Side-chain swaps in a minibinder against Moritella thioredoxin

The target was thioredoxin from Moritella.

Target sequence: MNKDIFNVTDASFAQDVLESDVPVVVEFWAEWCEPCKLTGLNLVEAAGEYAGKIKVAKLDIGDNVSTQNKFDVRGVPTLMLFKKGKVEATSVGAMSKMKIFSFIDSAI

Starting minibinder: VSDYEYVAFLVTSKSGRPFRLAVRMSEEDESANRVRVYDAETGRELQSRRISLREAERLIESEDALEEAVDEFEALQ

Co-folded model of the target and the binder:
């Protein structure tokens, strides 16, 4: 059960990500993005592994152009870890579970 | 099984036509390095070709390289 993965939008991004009391890992993805499928599955495992330490969110760049542009997201999938309202780390491209864990560990 | 990077981009040509490029890159498996070009509006695959590791790196790291690639593809049509 992946209760810790939630969708964010241009309207909710500030409240749900930037103002969060805990670090938030955001996956920028698109419906047309084949490599996003595997990364999304691996994020479910990360949300479970880091429950209580981080939140995991997903943002559809097709529907949320303002946030996409603000953070200059050109390639998908892209993971960004937000900490105290700032981008702490960025990784571009499909990620295995182990790469996601390493990404999170290096930034929190 | 090789370790590779796989990332997709939305890129607009000089004519204003949007494309999607999916780039697969592997340092360990030269045959895995590939770019696919899609029409962004229809999702139709327009091209699939093997590329060198160096070209894969350029495409992933440089917006200018992505734009150049779609402009070159469009010019051949």
């Amino acid at each position: 059960m992946n209760k810790d993965i939630f969708n964010v939008t241009d309207a909710s991004f500030a409240q749900d990500v930037l103002e969060s009391d805990v670090p938030v890992v955001v996956e920028f993805w698109a419906e047309w993005c084949e490599p996003c499928k595997l990364t999304g599955l691996n994020l479910v495992e990360a949300a479970g592994e880091y429950a209580g330490k981080i939140k995991v969110a997903k943002l559809d760049i097709g529907d949320n152009v303002s946030t996409q542009n603000k953070f200059d997201v050109r390639g998908v999938p892209t993971l960004m870890l937000f900490k105290k309202g700032k981008v702490e780390a960025t990784s571009v491209g499909a990620m295995s579970k182990m790469k996601i864990f390493s990404f999170i560990d290096s930034a929190i | 099984v090789s370790d590779y990077e796989y990332v997709a981009f939305l890129v607009t040509s000089k004519s204003g036509r949007p494309f999607r490029l999916a780039v697969r890159m592997s340092e360990e498996d030269e045959s895995a390095n590939r770019v696919r070009v899609y029409d962004a509006e229809t999702g139709r695959e327009l091209q699939s070709r093997r590329i060198s590791l160096r070209e894969a790196e350029r495409l992933i790291e440089s917006e200018d390289a992505l734009e150049e690639a779609v402009d070159e593809f469009e010019a051949l049509q």

All structures and binding effects here were computed, and none were measured.

Variant 1. L10Q+P18K changed the binder's first and second strands. L10 had only grazed target W32 and R74, and P18 had no lasting contact. Predicted binding improved, making this the best design so far. Q10 lay against W32, while K18 stayed clear of the target. Glutamine's flat amide may have suited the tryptophan ring, though removing a proline from a strand could also have helped the fold.

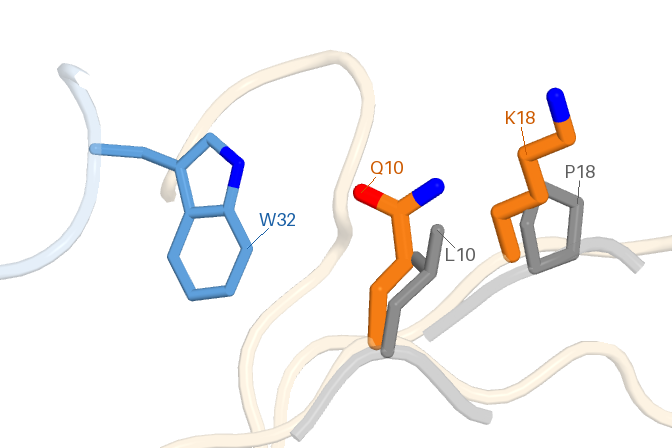
L10Q+P18K near target W32, with old side chains in gray, new ones in orange and target residues in blue. Dashes in these pictures mark polar contacts in a single prediction; the text goes by what most predictions agree on, which may be fewer bonds.

Variant 2. Y6W+F9I replaced two first-strand aromatics. Y6 had rested on target P35 and made a backbone hydrogen bond with A94, while F9 covered R74 and G75. The call was flat predicted binding, so neither swap was kept. The pose shifted: W6 moved to target R74 through V76, V92 and G93, I9 formed a backbone bond with R74, and binder V7 took over A8's backbone bond to V76. The strand seemed to have found a comparable fit in another register.

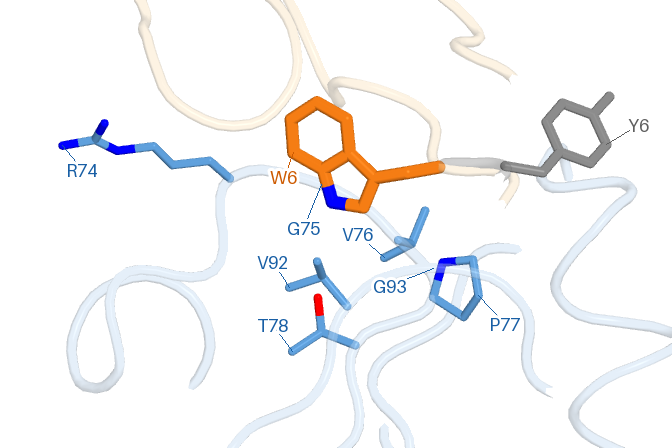
Y6W with target R74 through T78, V92 and G93.

Variant 3. V7N+A8L altered the middle of that strand. V7 had nestled against target G75, V76 and G93, and A8 had touched W32 while pairing its backbone with V76. The swaps severely compromised predicted affinity and were dropped. No reliable bound arrangement emerged. Burying a polar asparagine or crowding the paired backbones with leucine could each have been responsible.

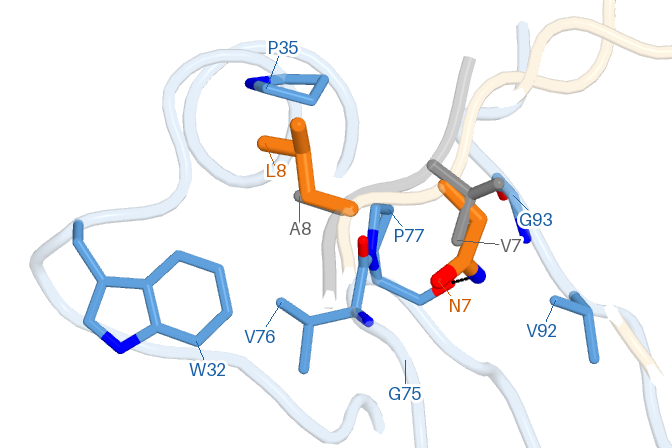
V7N+A8L with target W32, P35, G75, V76 and G93.

Variant 4. Consider V7Y+S62Y, which put tyrosines in place of the valine against target G75, V76 and G93 and a loop serine that brushed R74. Relative to the best design so far, predicted affinity was greatly lowered, and both were discarded. The binder could not be placed with confidence. Tyrosine was plausibly too large for the valine's space, although S62Y was not ruled out.

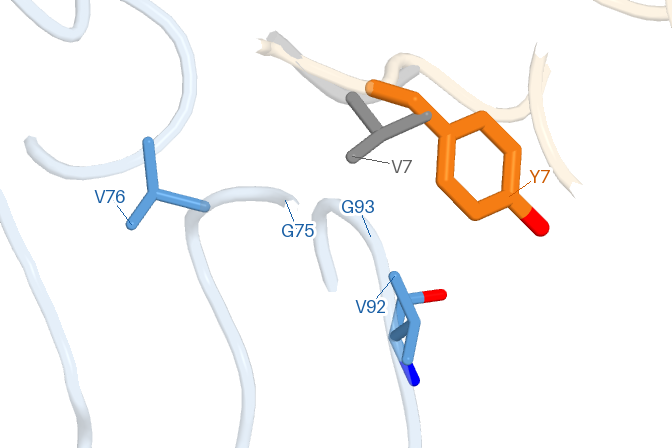
V7Y overlaid on the earlier pose, with target G75, V76, V92 and G93.

Variant 5. Next came E5I+R20H. E5, on the first strand, had made no consistent contact, and R20, on the second, had leaned on target W32. Modelled binding improved greatly, giving a new best design so far. I5 just reached target V92, and H20 kept the W32 contact. Isoleucine favors strands and histidine offers a compact ring to set against tryptophan, so either could have contributed, but these modest contact changes did not explain so large a gain.

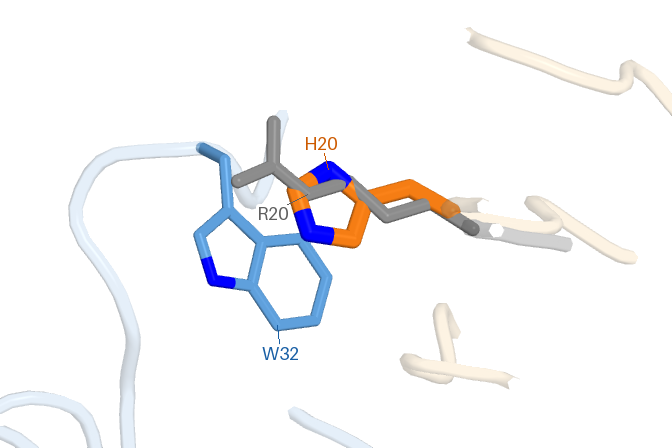
R20H beside target W32.

Variant 6. H20I+E61S replaced the histidine against target W32 and a first-helix glutamate that skimmed R74. The call was that predicted binding went down, so H20 and E61 stayed. I20 still met W32 and S61 still skimmed R74, leaving no obvious lost contact. Perhaps the branched side chain matched the tryptophan less well than a ring, or the glutamate's charge had helped near the arginine.

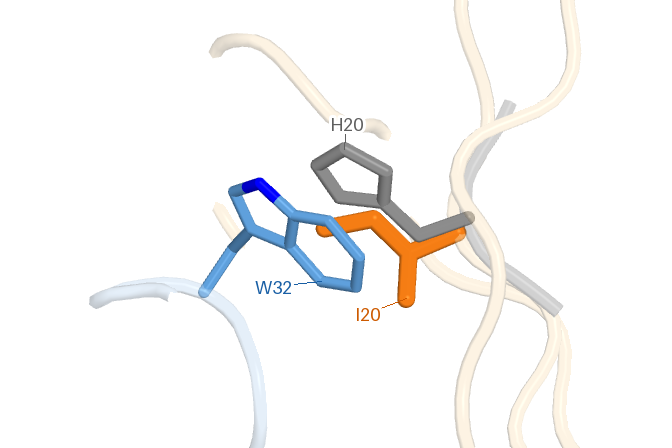
H20I next to target W32.

Variant 7. A8D+S62L changed the strand alanine, which touched target W32 and P35 and paired with V76, and the loop serine at the edge of R74. The swaps left predicted affinity about where it was and were not adopted. D8 kept those contacts, reached C33 and hydrogen-bonded to the backbone of E34, while L62 remained peripheral. Binder E63 settled against R74, but V7 lost G93 and binder I60 lost its backbone bond to R74. Gains and losses may have cancelled.

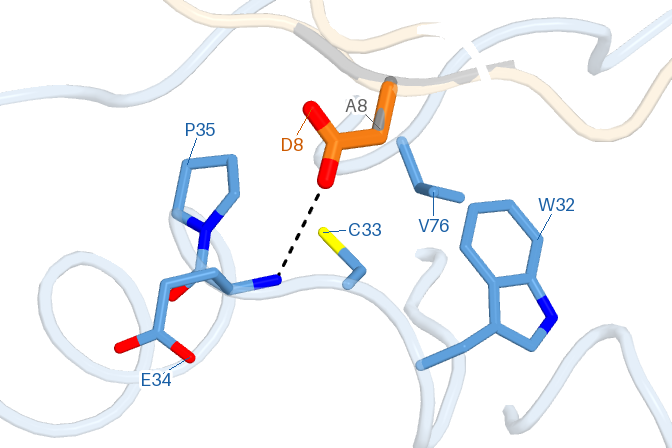
A8D with target W32, C33, E34, P35 and V76.

Variant 8. Take Y6L+F9M, which removed the rings resting on target P35 and A94 (Y6) and on R74 and G75 (F9). Against the best design so far, predicted affinity was lowered, and the rings were retained. L6 kept P35 and the backbone bond to A94 but no longer nestled against A94. M9 only brushed W32, R74 and G75, and binder A8 lost P35. Greasy side chains alone apparently did not reproduce the fit of the flat rings.

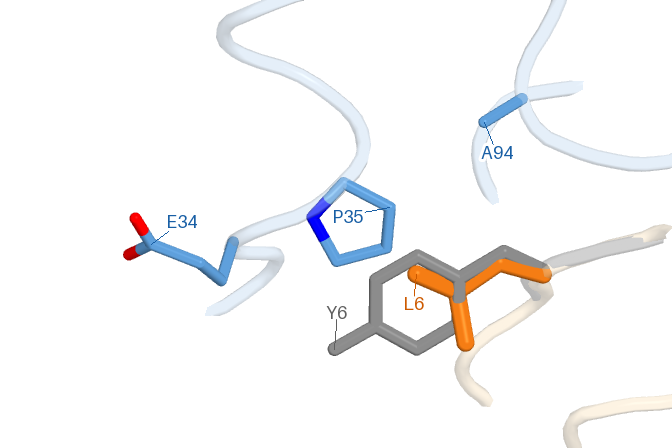
Y6L with target E34, P35 and A94.

Variant 9. In F9K+E63M, lysine replaced the ring over target R74 and G75, and methionine replaced a loop glutamate in light contact with R74. Predicted binding worsened sharply, and the variant was set aside. There was no trustworthy pose to inspect. Adding a positive charge beside the arginine while removing a negative one would be expected to hurt, as might losing the ring.

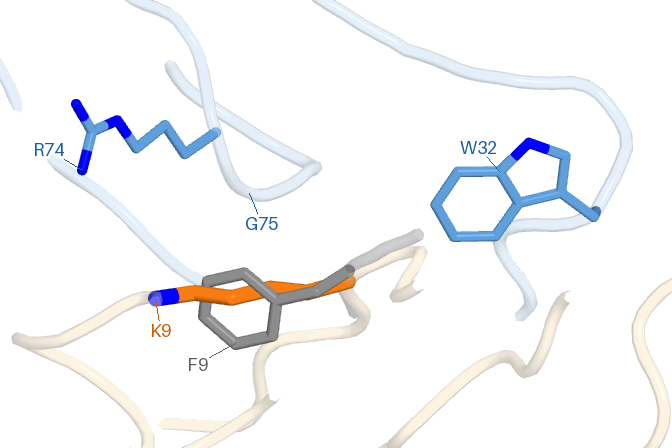
F9K with target W32, R74 and G75.

Variant 10. Y6F+F9H kept rings at both positions, where Y6 had met target P35 and A94 and F9 had met R74 and G75. The computed verdict was that binding went far down, so neither was carried forward. The binder docked differently, with F6 against R74 and H9 just reaching target Q68. Histidine may have been too polar to anchor position 9, though the missing tyrosine hydroxyl could also have mattered.

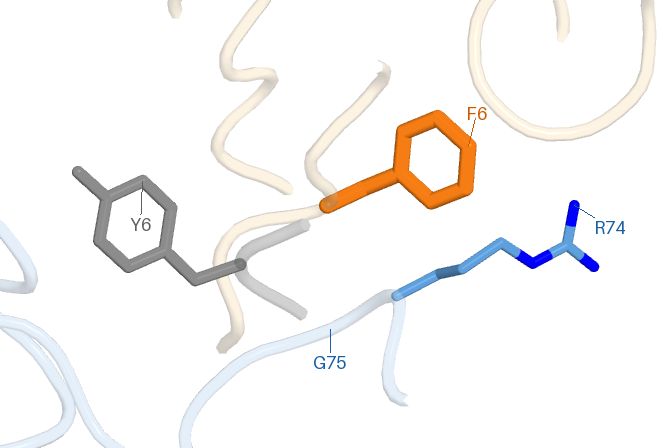
Y6F near target R74 and G75, with the old binder overlaid on the new pose.

Variant 11. F9N+E61P changed the phenylalanine on target R74 and G75 and the helix glutamate bordering R74. The pair heavily compromised predicted affinity and was rejected. The pose again differed, with N9 glancing off target Q68 and P61 making no regular contact. Asparagine offered little nonpolar surface, and proline may have disturbed the helix.

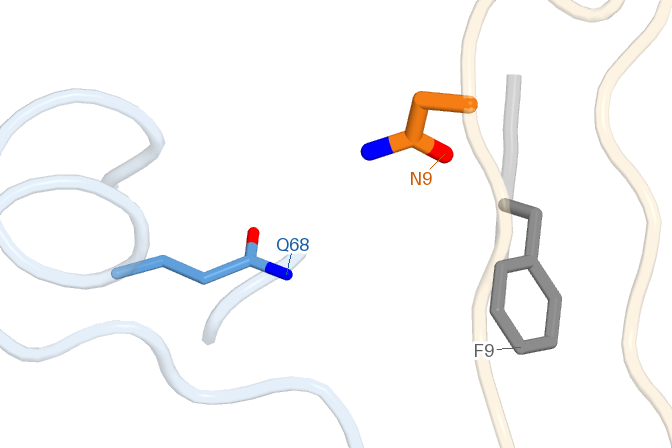
F9N near target Q68, with the old binder overlaid on the new pose.

Variant 12. Consider E61W+E63D, which swapped two glutamates that had each only brushed target R74. Predicted affinity was raised, and this became the best design so far. W61 lay against target V92, while D63 had no persistent contact. Binder E67, on the second helix, formed a salt bridge with R74, and binder I60 lost its backbone bond to that arginine. Added nonpolar cover and the new charge pair were both plausible sources of the gain.

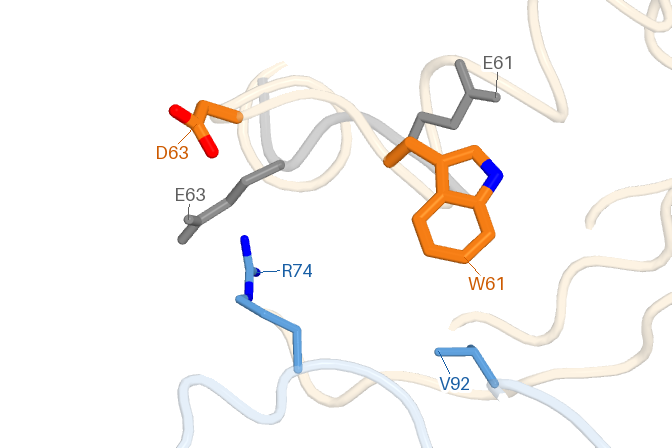
E61W+E63D with target R74 and V92.

Variant 13. H20W+L66R enlarged the ring against target W32 and put a charge in place of a second-helix leucine that grazed R74. Modelled binding worsened drastically, and both swaps were abandoned. The prediction gave no dependable complex. Tryptophan may have overfilled the space by W32, or R66 may have repelled R74 or unsettled the binder's own packing.

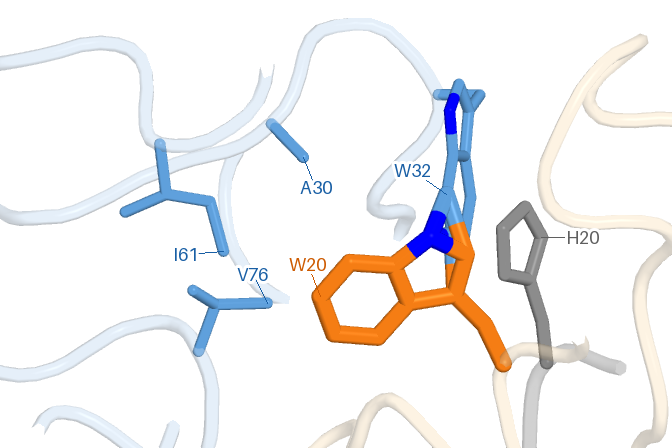
H20W with target A30, W32, I61 and V76.

Variant 14. Y6D+V7I returned to the first strand, where Y6 touched target P35 and paired with A94, and V7 sat against G75, V76, V92 and G93. The call on predicted binding was flat, so the best design so far stood. D6 kept only the backbone bond, I7 kept its neighbors except G93, and binder A8 lost P35. This suggested that the ring at position 6 was dispensable here, unless isoleucine made up for its loss.

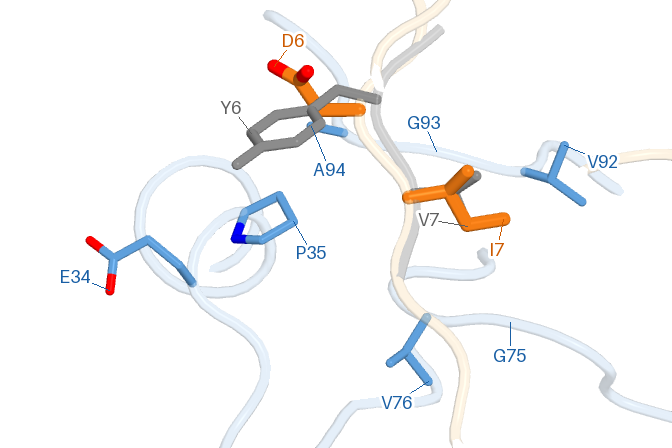
Y6D+V7I with target P35, G75, V76, V92, G93 and A94.

Variant 15. S2H+D3N altered the binder's N-terminal loop. S2 had no stable contact, whereas D3 formed a salt bridge with target K99. The swaps boosted predicted affinity and were kept in a new best design so far. Neither H2 nor N3 held on to the target, so the contacts did not explain the gain. The K99 salt bridge was evidently not essential.

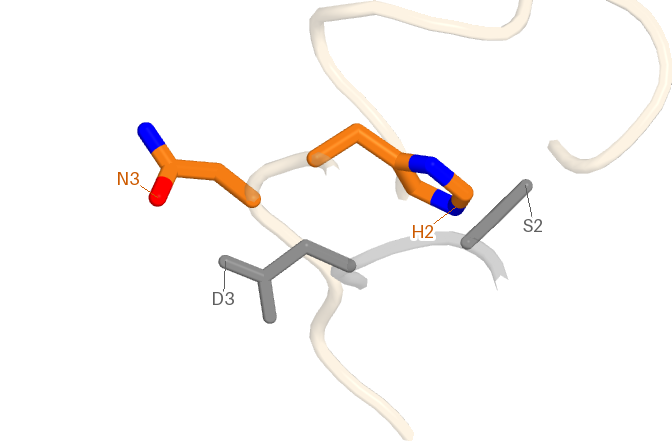
S2H+D3N with the old binder overlaid on the new pose and no target residue close enough to draw.

Variant 16. Take F9I+D63N, which replaced the ring on target R74 and G75 and a loop aspartate then just within reach of R74. Predicted affinity fell far below the best design so far, and the swaps were dropped. I9 kept R74 but lost G75, and the binder's E67 salt bridge disappeared. New hydrogen bonds to R74 from N63 and binder L59's backbone did not compensate, nor did A8 touching W32 and C33. Losing ring coverage and charge pairing probably mattered. F9I had been tolerated in variant 2, but alongside Y6W in a shifted pose.

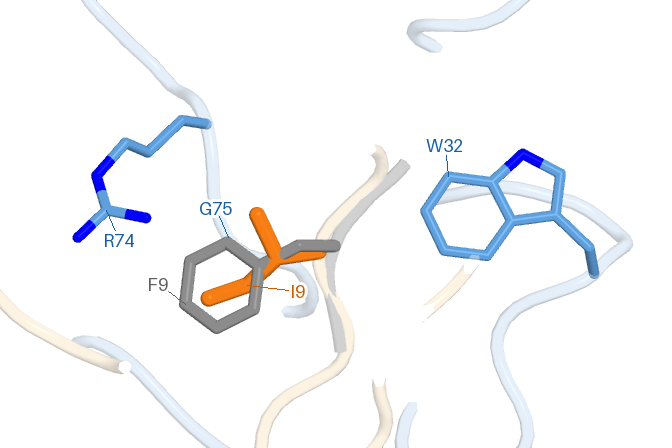
F9I with target W32, R74 and G75.

Variant 17. A8R+Q10R put arginines where A8 had touched target P35 and paired with V76, and where Q10 had rested on W32. Predicted binding worsened greatly, and neither was kept. Both arginines met W32 and the V76 backbone bond survived, but binder V7 lost G93, and the salt bridge to R74 passed from E67 to D63. Two long, positively charged side chains may have crowded the tryptophan and strained the strand's fit.

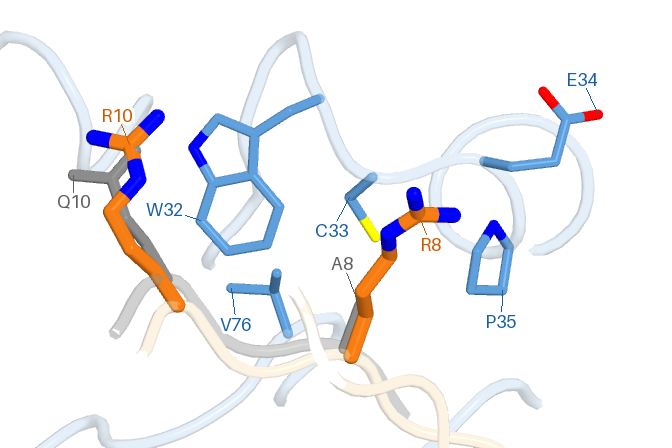
A8R+Q10R with target W32, C33, E34, P35 and V76.

The overall best was variant 15, carrying S2H+D3N+E5I+L10Q+P18K+R20H+E61W+E63D. It was predicted to bind far better than the starting design, with a confidently modelled interface.

Final sequence: VHNYIYVAFQVTSKSGRKFHLAVRMSEEDESANRVRVYDAETGRELQSRRISLREAERLIWSDDALEEAVDEFEALQ

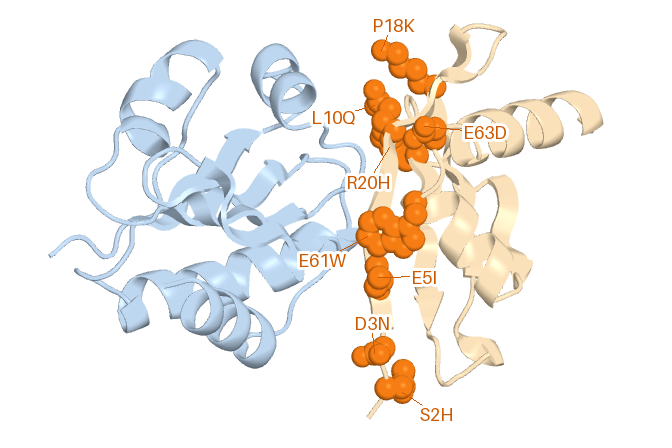
The final complex, with the target in pale blue, the binder in pale orange and side chains that differ from the start as orange spheres.

Every swap came with a partner, so the preferences at single positions remained inferences. Above all, the predictions favored a binder strand laid along the target, with backbone hydrogen bonds from position 6 to target A94 and from position 8 to V76. Position 7 suited a branched nonpolar side chain, valine or isoleucine, against target G75, V76 and V92. Position 8 suited something short, alanine or aspartate, near P35. Position 9 favored phenylalanine over R74 and G75, and every replacement came with lower predicted binding except isoleucine in the shifted pose. Tyrosine at position 6 covered P35 and A94 but appeared more negotiable.

Around that strand, the predictions favored Q10 and H20 against target W32, W61 against target V92, and an acidic E67 paired with target R74. I5 arrived with the largest gain, though it made little contact, and a salt bridge to target K99 was unnecessary.

The predictions argued against asparagine or tyrosine at position 7, long side chains at 8, polar or charged ones at 9, isoleucine or tryptophan at 20, proline at 61, and new positive charges close to target R74.